Substitutions in a minibinder against a DUF2795 protein

The target was a DUF2795 domain-containing protein from Actinomycetota, and the sequence used may represent just one domain of it. Its binding site was a largely helical surface with some loop segments, mixing hydrophobic side chains with polar and acidic ones.

Target sequence: MAMTYNLDNVIDGLSYPASGNDIIKALEDRNFPEDFMNEFKPMIKEKNFNSADDLHGWLSDNLTTHMAGLLGGATVHDLITRAKKTA

The starting design, a helical minibinder of 94 residues: SPLEELVRDIIDFIREQGRRAGRSGPRTRLDMLGHLGQLLALMRHLGDVDFSERAERIMRKIRSSDASAESIREIAREIVDYGEELLRRLRERR

Backbone model:
């Protein structure tokens, strides 16, 4: 519940070597927020990763505070929406 | 409340990462970034800009971390402290 948009699951679900396009498709298949994808796609499109550790390192170094907030924002929005329905 | 439960779950997760810092996997920094992103988004929802800047500073520490046990423990403490203050602020708004 706390991590609806879990990058670890994406990293672990890929076959390596993985291209930026492979990663983009994996995120789109998991319905990652469109505003996040618009920021993310240009950063990774021309990249290639030989292992999950390579991708993890790149993400840890390159995921901006803005992008982390966009993923967190989608989760918070879902919780607020759900809370209103159950109240 | 679901928001308080989210923050408590995040705090518990980060405390455990700090306790296991000597056995941290290569994904610990990304996990911390993701959880802190949720706290940041919640604080932005509450409209507290100054407190949001604190989360951004912690994120920069995560991104620059050498992932040593000491670095992970210190970052974990900062995230927990941030999360506990967020809980206090959520309770004040009830």
């Amino acid at each position: 519940m706390a991590m609806t948009y879990n990058l670890d699951n994406v990293i672990d679900g890929l076959s390596y070597p993985a291209s930026g396009n492979d990663i983009i498709k994996a995120l789109e298949d998991r319905n990652f927020p469109e505003d996040f994808m618009n920021e993310f796609k240009p950063m990774i499109k021309e990249k290639n990763f030989n292992s999950a550790d390579d991708l993890h390192g790149w993400l840890s170094d390159n995921l901006t505070t803005h992008m982390a907030g966009l993923l967190g924002g989608a989760t918070v929005h879902d919780l607020i929406t759900r809370a209103k329905k159950t109240a | 409340s679901p928001l308080e439960e989210l923050v408590r779950d995040i705090i518990d997760f980060i405390r455990e990462q700090g306790r296991r810092a000597g056995r941290s996997g290569p994904r610990t920094r990304l996990d911390m970034l993701g959880h802190l992103g949720q706290l940041l988004a919640l604080m932005r929802h509450l409209g507290d800009v100054d407190f949001s800047e604190r989360a951004e500073r912690i994120m920069r520490k995560i991104r620059s971390s050498d992932a040593s046990a000491e670095s992970i423990r210190e970052i974990a403490r900062e995230i927990v402290d941030y999360g506990e203050e967020l809980l206090r602020r959520l309770r004040e708004r009830r």

All structures and binding outcomes here were computed, and none was checked by experiment. Each variant was made from, and compared with, the best design up to that point, called the parent. Substitutions were always in the binder, and residues of the target are identified as such.

The first variant combined L42F in helix 2 with R63G in helix 3, and it was predicted to bind far more weakly. In the parent, L42 rested against target V76, while R63 hydrogen-bonded to the backbone of target D61 and L63. The variant could not be placed reliably on the target, so its contacts were unknown. Glycine has no side chain to make those bonds and tends to loosen a helix, and phenylalanine may have been too bulky, but the two effects could not be separated. Neither substitution was kept.

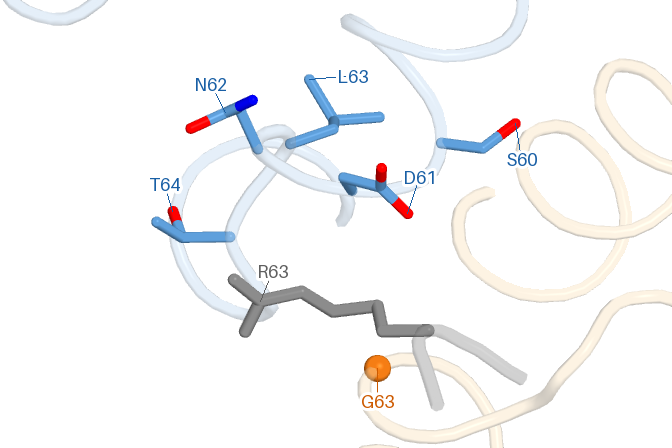
R63G near target S60, D61 and L63, with the variant overlaid on the parent's pose, the old side chain gray, the new residue orange and target residues blue. Only one of the repeated predictions is pictured each time, with dashes for its possible hydrogen bonds; only those that persist from model to model count as bonds in the text.

R63K on its own was predicted to strengthen binding. Like the arginine, the lysine donated hydrogen bonds to the backbone of target D61 and L63. Here a target helix gave way to a loop, and exposed carbonyl oxygens at such helix ends suit a positively charged donor. The partners were unchanged, so the contacts did not explain lysine's advantage. This variant became the parent.

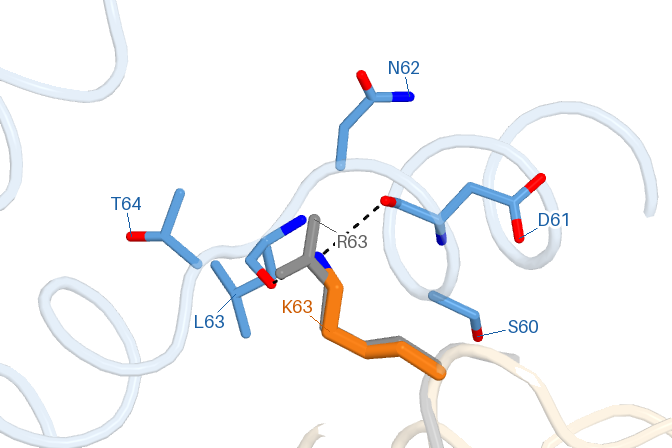
R63K beside the target stretch from S60 to T64.

L30F, in helix 2, was predicted to impair binding. The leucine had nestled against target L7, H56 and L59. Phenylalanine retained these, added target D8 and L63, and hydrogen-bonded through its backbone to target S60. Elsewhere, binder P26 gained a backbone hydrogen bond to target S60, but binder H35 lost touch with target M3. The larger ring may have shifted the helix at a cost to the overall fit, a reminder that added contacts need not make a better interface. L30 stayed.

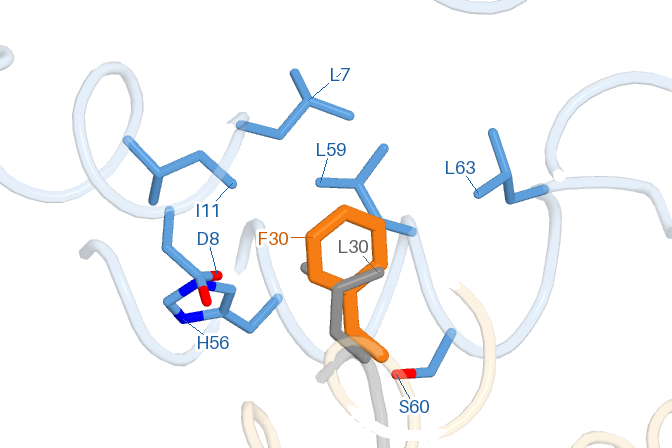
L30F among target L7, D8, H56, L59, S60 and L63.

With R29E, also in helix 2, the design was predicted to bind more weakly. R29 had lain against target S60 and formed a salt bridge with target D61. The glutamate made no lasting contact, and the binder adopted another pose. Reversing the charge probably turned attraction to that aspartate into repulsion, and the parent kept its arginine.

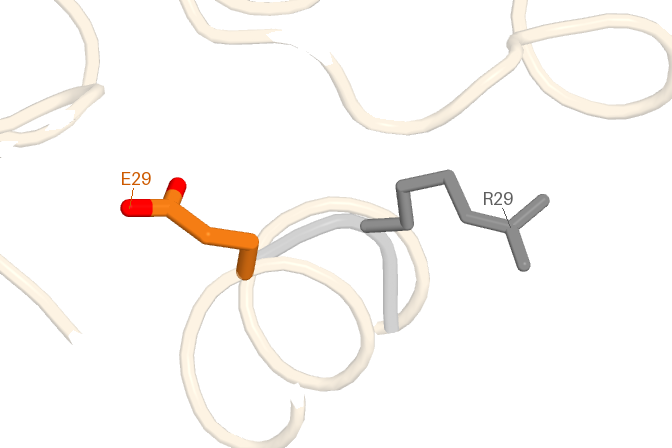
R29E, with the parent overlaid on the variant's pose and no target residue near enough to draw.

L30P was predicted to destabilize the complex. The leucine's contacts with target L7, H56 and L59 disappeared, and the binder sat differently on the target. Proline lacks the amide hydrogen needed within a helix and cannot reach as far as leucine. Together with L30F, this suggested that the hydrophobic patch called for a particular size and shape, and leucine was again retained.

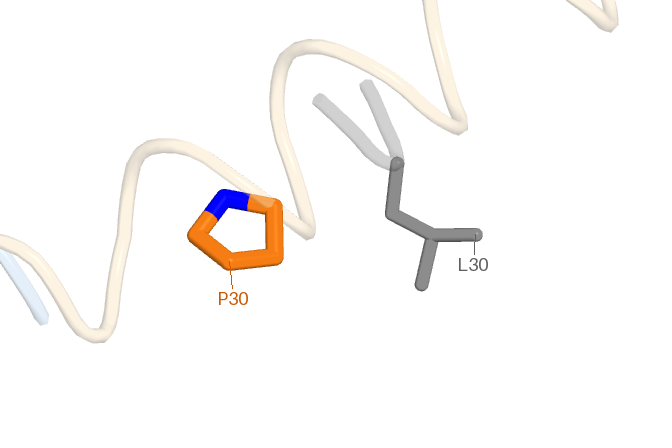
L30P, with the parent superimposed on the variant's pose and no target residue within drawing range.

P2N, at the start of helix 1, left predicted binding about the same. The proline only grazed target L79 and A83, and the asparagine brushed those and target M1 just as lightly. With so little contact either way, there was presumably little to gain or lose. The parent was unchanged.

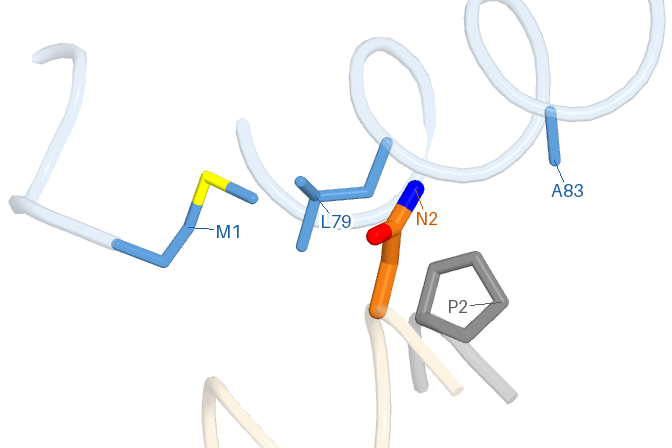
P2N near target M1, L79 and A83.

Two helix 2 substitutions, R29H and H45M, were together predicted to diminish binding. In the parent, R29 met target S60 and paired with target D61, while H45 leaned on target I80. The pose changed, and neither new residue held a consistent contact. Histidine is shorter than arginine and mostly neutral, so loss of the salt bridge was a plausible cause, as with R29E, although H45M may also have contributed. Both were dropped.

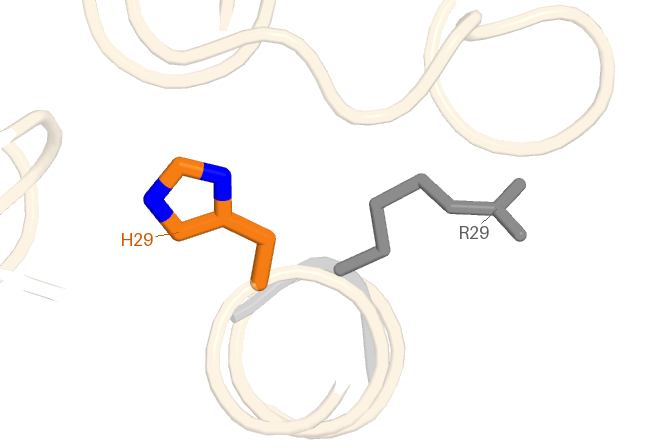
R29H, with the parent laid over the variant's pose and no target residue close enough to show.

D9Y, in helix 1, made no appreciable difference to predicted binding. The aspartate had no regular partner in this parent, whereas the tyrosine reached target M1. Chain ends are often mobile, which may be why covering that methionine brought no clear benefit. D9 remained.

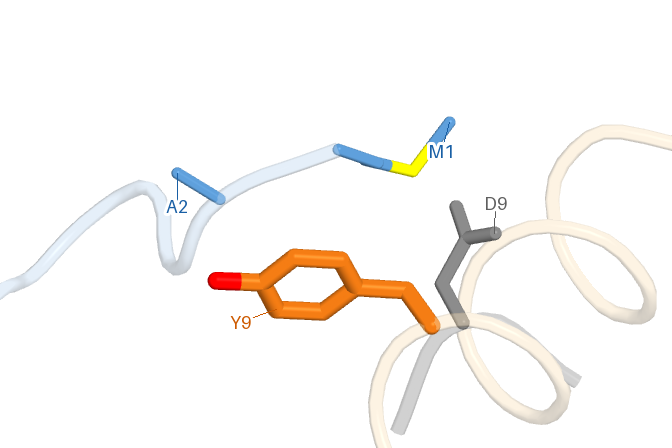
D9Y beside target M1 and A2.

L36A, in helix 2, was predicted to boost binding. Neither leucine nor alanine made sustained contact with the target, and the differences appeared earlier along the helix. Binder P26 gained packing against target H56 and G57, and binder L30 reached target L63, while binder R29 stopped packing against target S60. The small, helix-friendly alanine may have let helix 2 settle differently, though any such effect was indirect. L36A joined R63K in the parent.

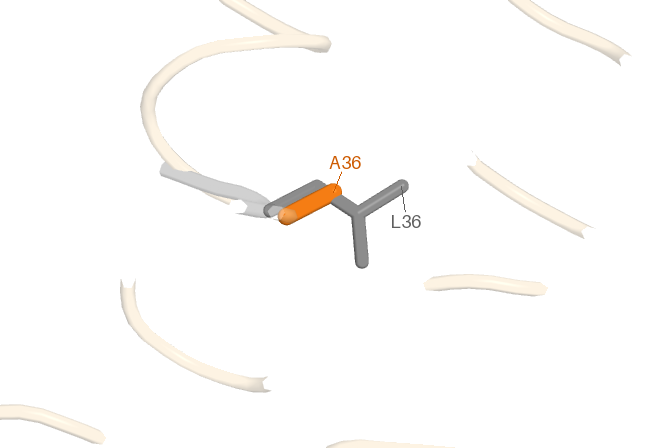
L36A, with no target residue near enough to be drawn.

Pairing M59F with K63L in helix 3 was predicted to weaken binding severely. M59 had rested on target T65, and K63 had hydrogen-bonded to the backbone of target S60, D61 and L63. No trustworthy arrangement emerged for the variant. A leucine side chain cannot donate hydrogen bonds, and a rigid ring might fit the target loop less well than flexible methionine, so either could have been responsible. The pair was discarded.

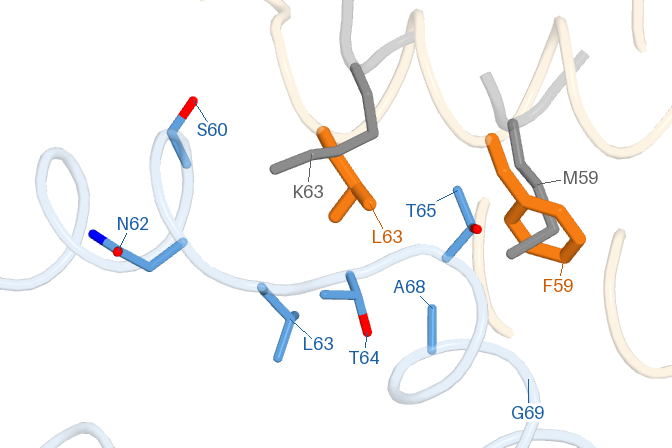
K63L and M59F with target S60, L63, T65, A68 and neighbouring residues.

The variant carrying Q38L in helix 2 and K63S in helix 3 was predicted to bind much more weakly. Leucine preserved the glutamine's contacts with target M3 and G72 and added target T75. Serine, however, only skimmed target T65, and the lysine's bonds to the backbone of target S60, D61 and L63 were gone. Serine can donate a hydrogen bond but is short and uncharged. The contacts therefore pointed to position 63, without ruling out a cost from Q38L, and neither substitution went forward.

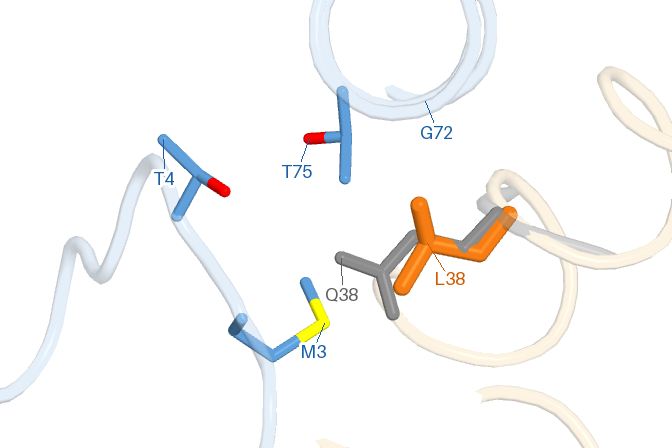
Q38L near target M3, T4, G72 and T75.

Predicted binding was essentially unaffected by R60I in helix 3. Both arginine and isoleucine made only glancing contact with target T65. Unlike binder R29, this arginine had no salt bridge to the target, which probably explained why its charge was dispensable. The substitution was not adopted.

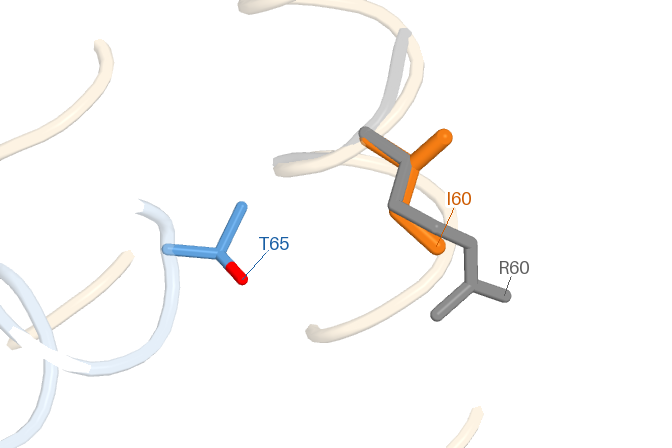
R60I beside target T65.

L6F in helix 1 and G34Q in helix 2 were jointly predicted to stabilize the complex. Where L6 had touched target L79, the phenylalanine spanned target T75 and L79. G34 had scarcely reached target M3, whereas the glutamine lay against target M3 and L7 and hydrogen-bonded to the backbone of the latter. Binder P2 also settled onto target A83, and binder P26 exchanged its packing against target H56 and G57 for a backbone hydrogen bond to target S60. Both larger side chains plausibly filled unused space, and replacing glycine may have steadied the helix. Neither was tested alone, so the gain belonged to the pair, and both entered the parent.

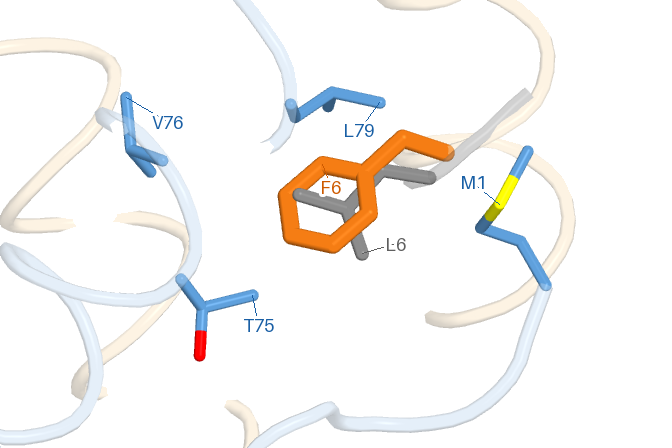
L6F with target M1, T75, V76 and L79.

E5D, in helix 1, was predicted to bind about as tightly as the parent. Neither residue engaged the target in a lasting way, and the substitution merely shortened the side chain while preserving its charge. E5 was kept.

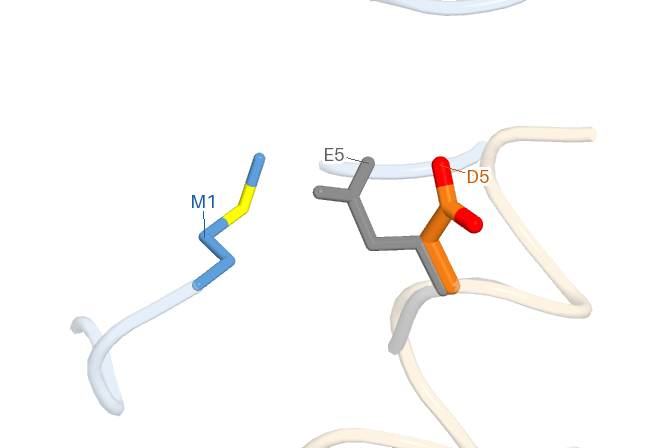
E5D near target M1.

L3I, in the same helix, had little effect on predicted binding. Leucine contacted target L79, and isoleucine contacted both target L79 and I80. This hydrophobic surface apparently accepted either branching pattern, and the parent stayed as it was.

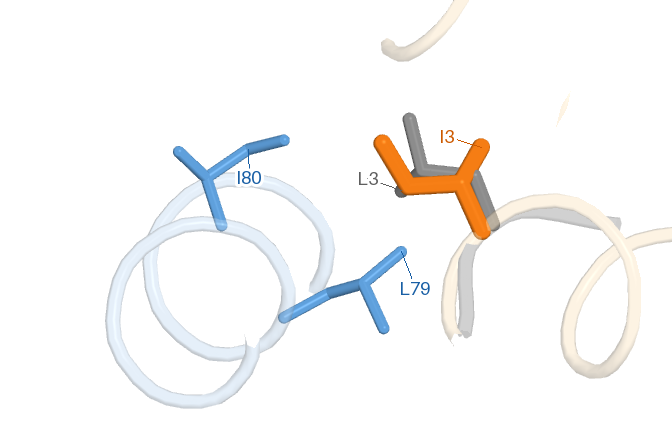
L3I beside target L79 and I80.

Combining D9L with Q38L was predicted to impair binding. In this parent, D9 hydrogen-bonded to the backbone of target M1, and leucine there lost the contact. At position 38, leucine extended the packing from target M3 to target G72 and T75, and binder K63 gained packing against target L63. The lost hydrogen bond may have outweighed these additions; the harmless D9Y had been tried before that bond appeared. Alternatively, Q38L may itself have been unfavourable, since both variants containing it fared worse. Neither substitution was retained.

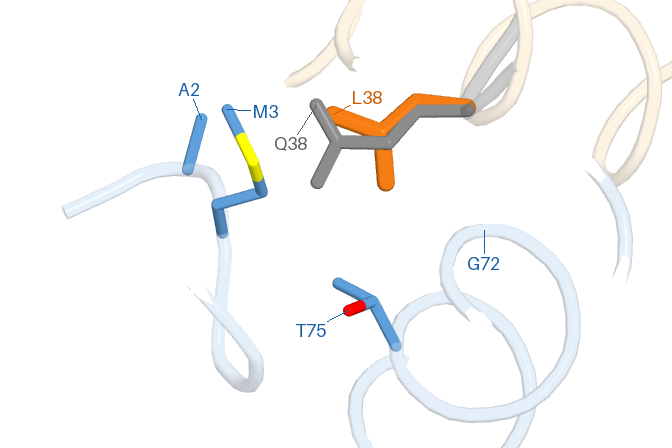
Q38L with target A2, M3, G72 and T75.

The best design overall carried L6F, G34Q, L36A and R63K. It was predicted to bind far more tightly than the starting design, and its interface was modelled with confidence.

Final sequence: SPLEEFVRDIIDFIREQGRRAGRSGPRTRLDMLQHAGQLLALMRHLGDVDFSERAERIMRKIKSSDASAESIREIAREIVDYGEELLRRLRERR

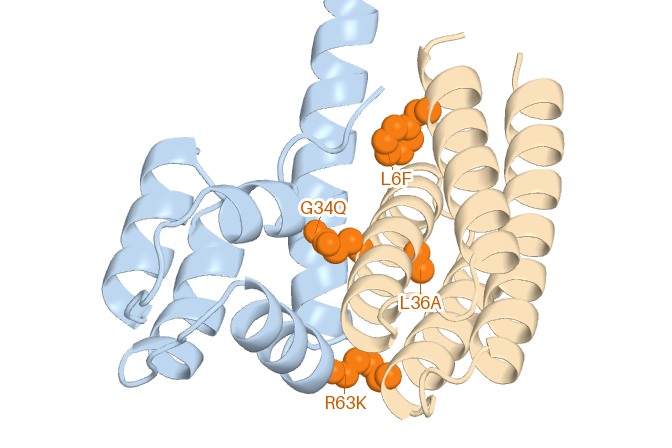
The whole final complex, with the target pale blue, the binder pale orange and the side chains from L6F, G34Q, L36A and R63K as orange spheres.

The predictions favoured a long, positively charged donor at binder position 63, preferably lysine, facing the backbone of target S60, D61 and L63. Every variant with glycine, leucine or serine there fared far worse, although each also carried another substitution. Helix 2 supplied much of the remaining interface. Arginine was preferred at position 29, opposite target D61, and leucine at position 30, against target L59, S60 and L63. Binder R27 formed a salt bridge with target D12, and binder L33 lay against target L63, T65 and A68, but neither was varied.

On the hydrophobic stretch from target V76 to A83, the favoured design placed P2, L3, F6, A41, L42 and H45, offering mostly nonpolar or ring surfaces. Phenylalanine at position 6 was favoured together with glutamine at 34, which reached target M3 and L7, and alanine was preferred to leucine at 36, away from direct contact. The predictions argued against removing the positive charge at 29 or 63, putting phenylalanine or proline at 30, or exchanging polar D9 and Q38 together for leucines. They favoured added packing only when it came with the existing salt bridges and backbone hydrogen bonds preserved, and even then an extra contact did not assure a gain.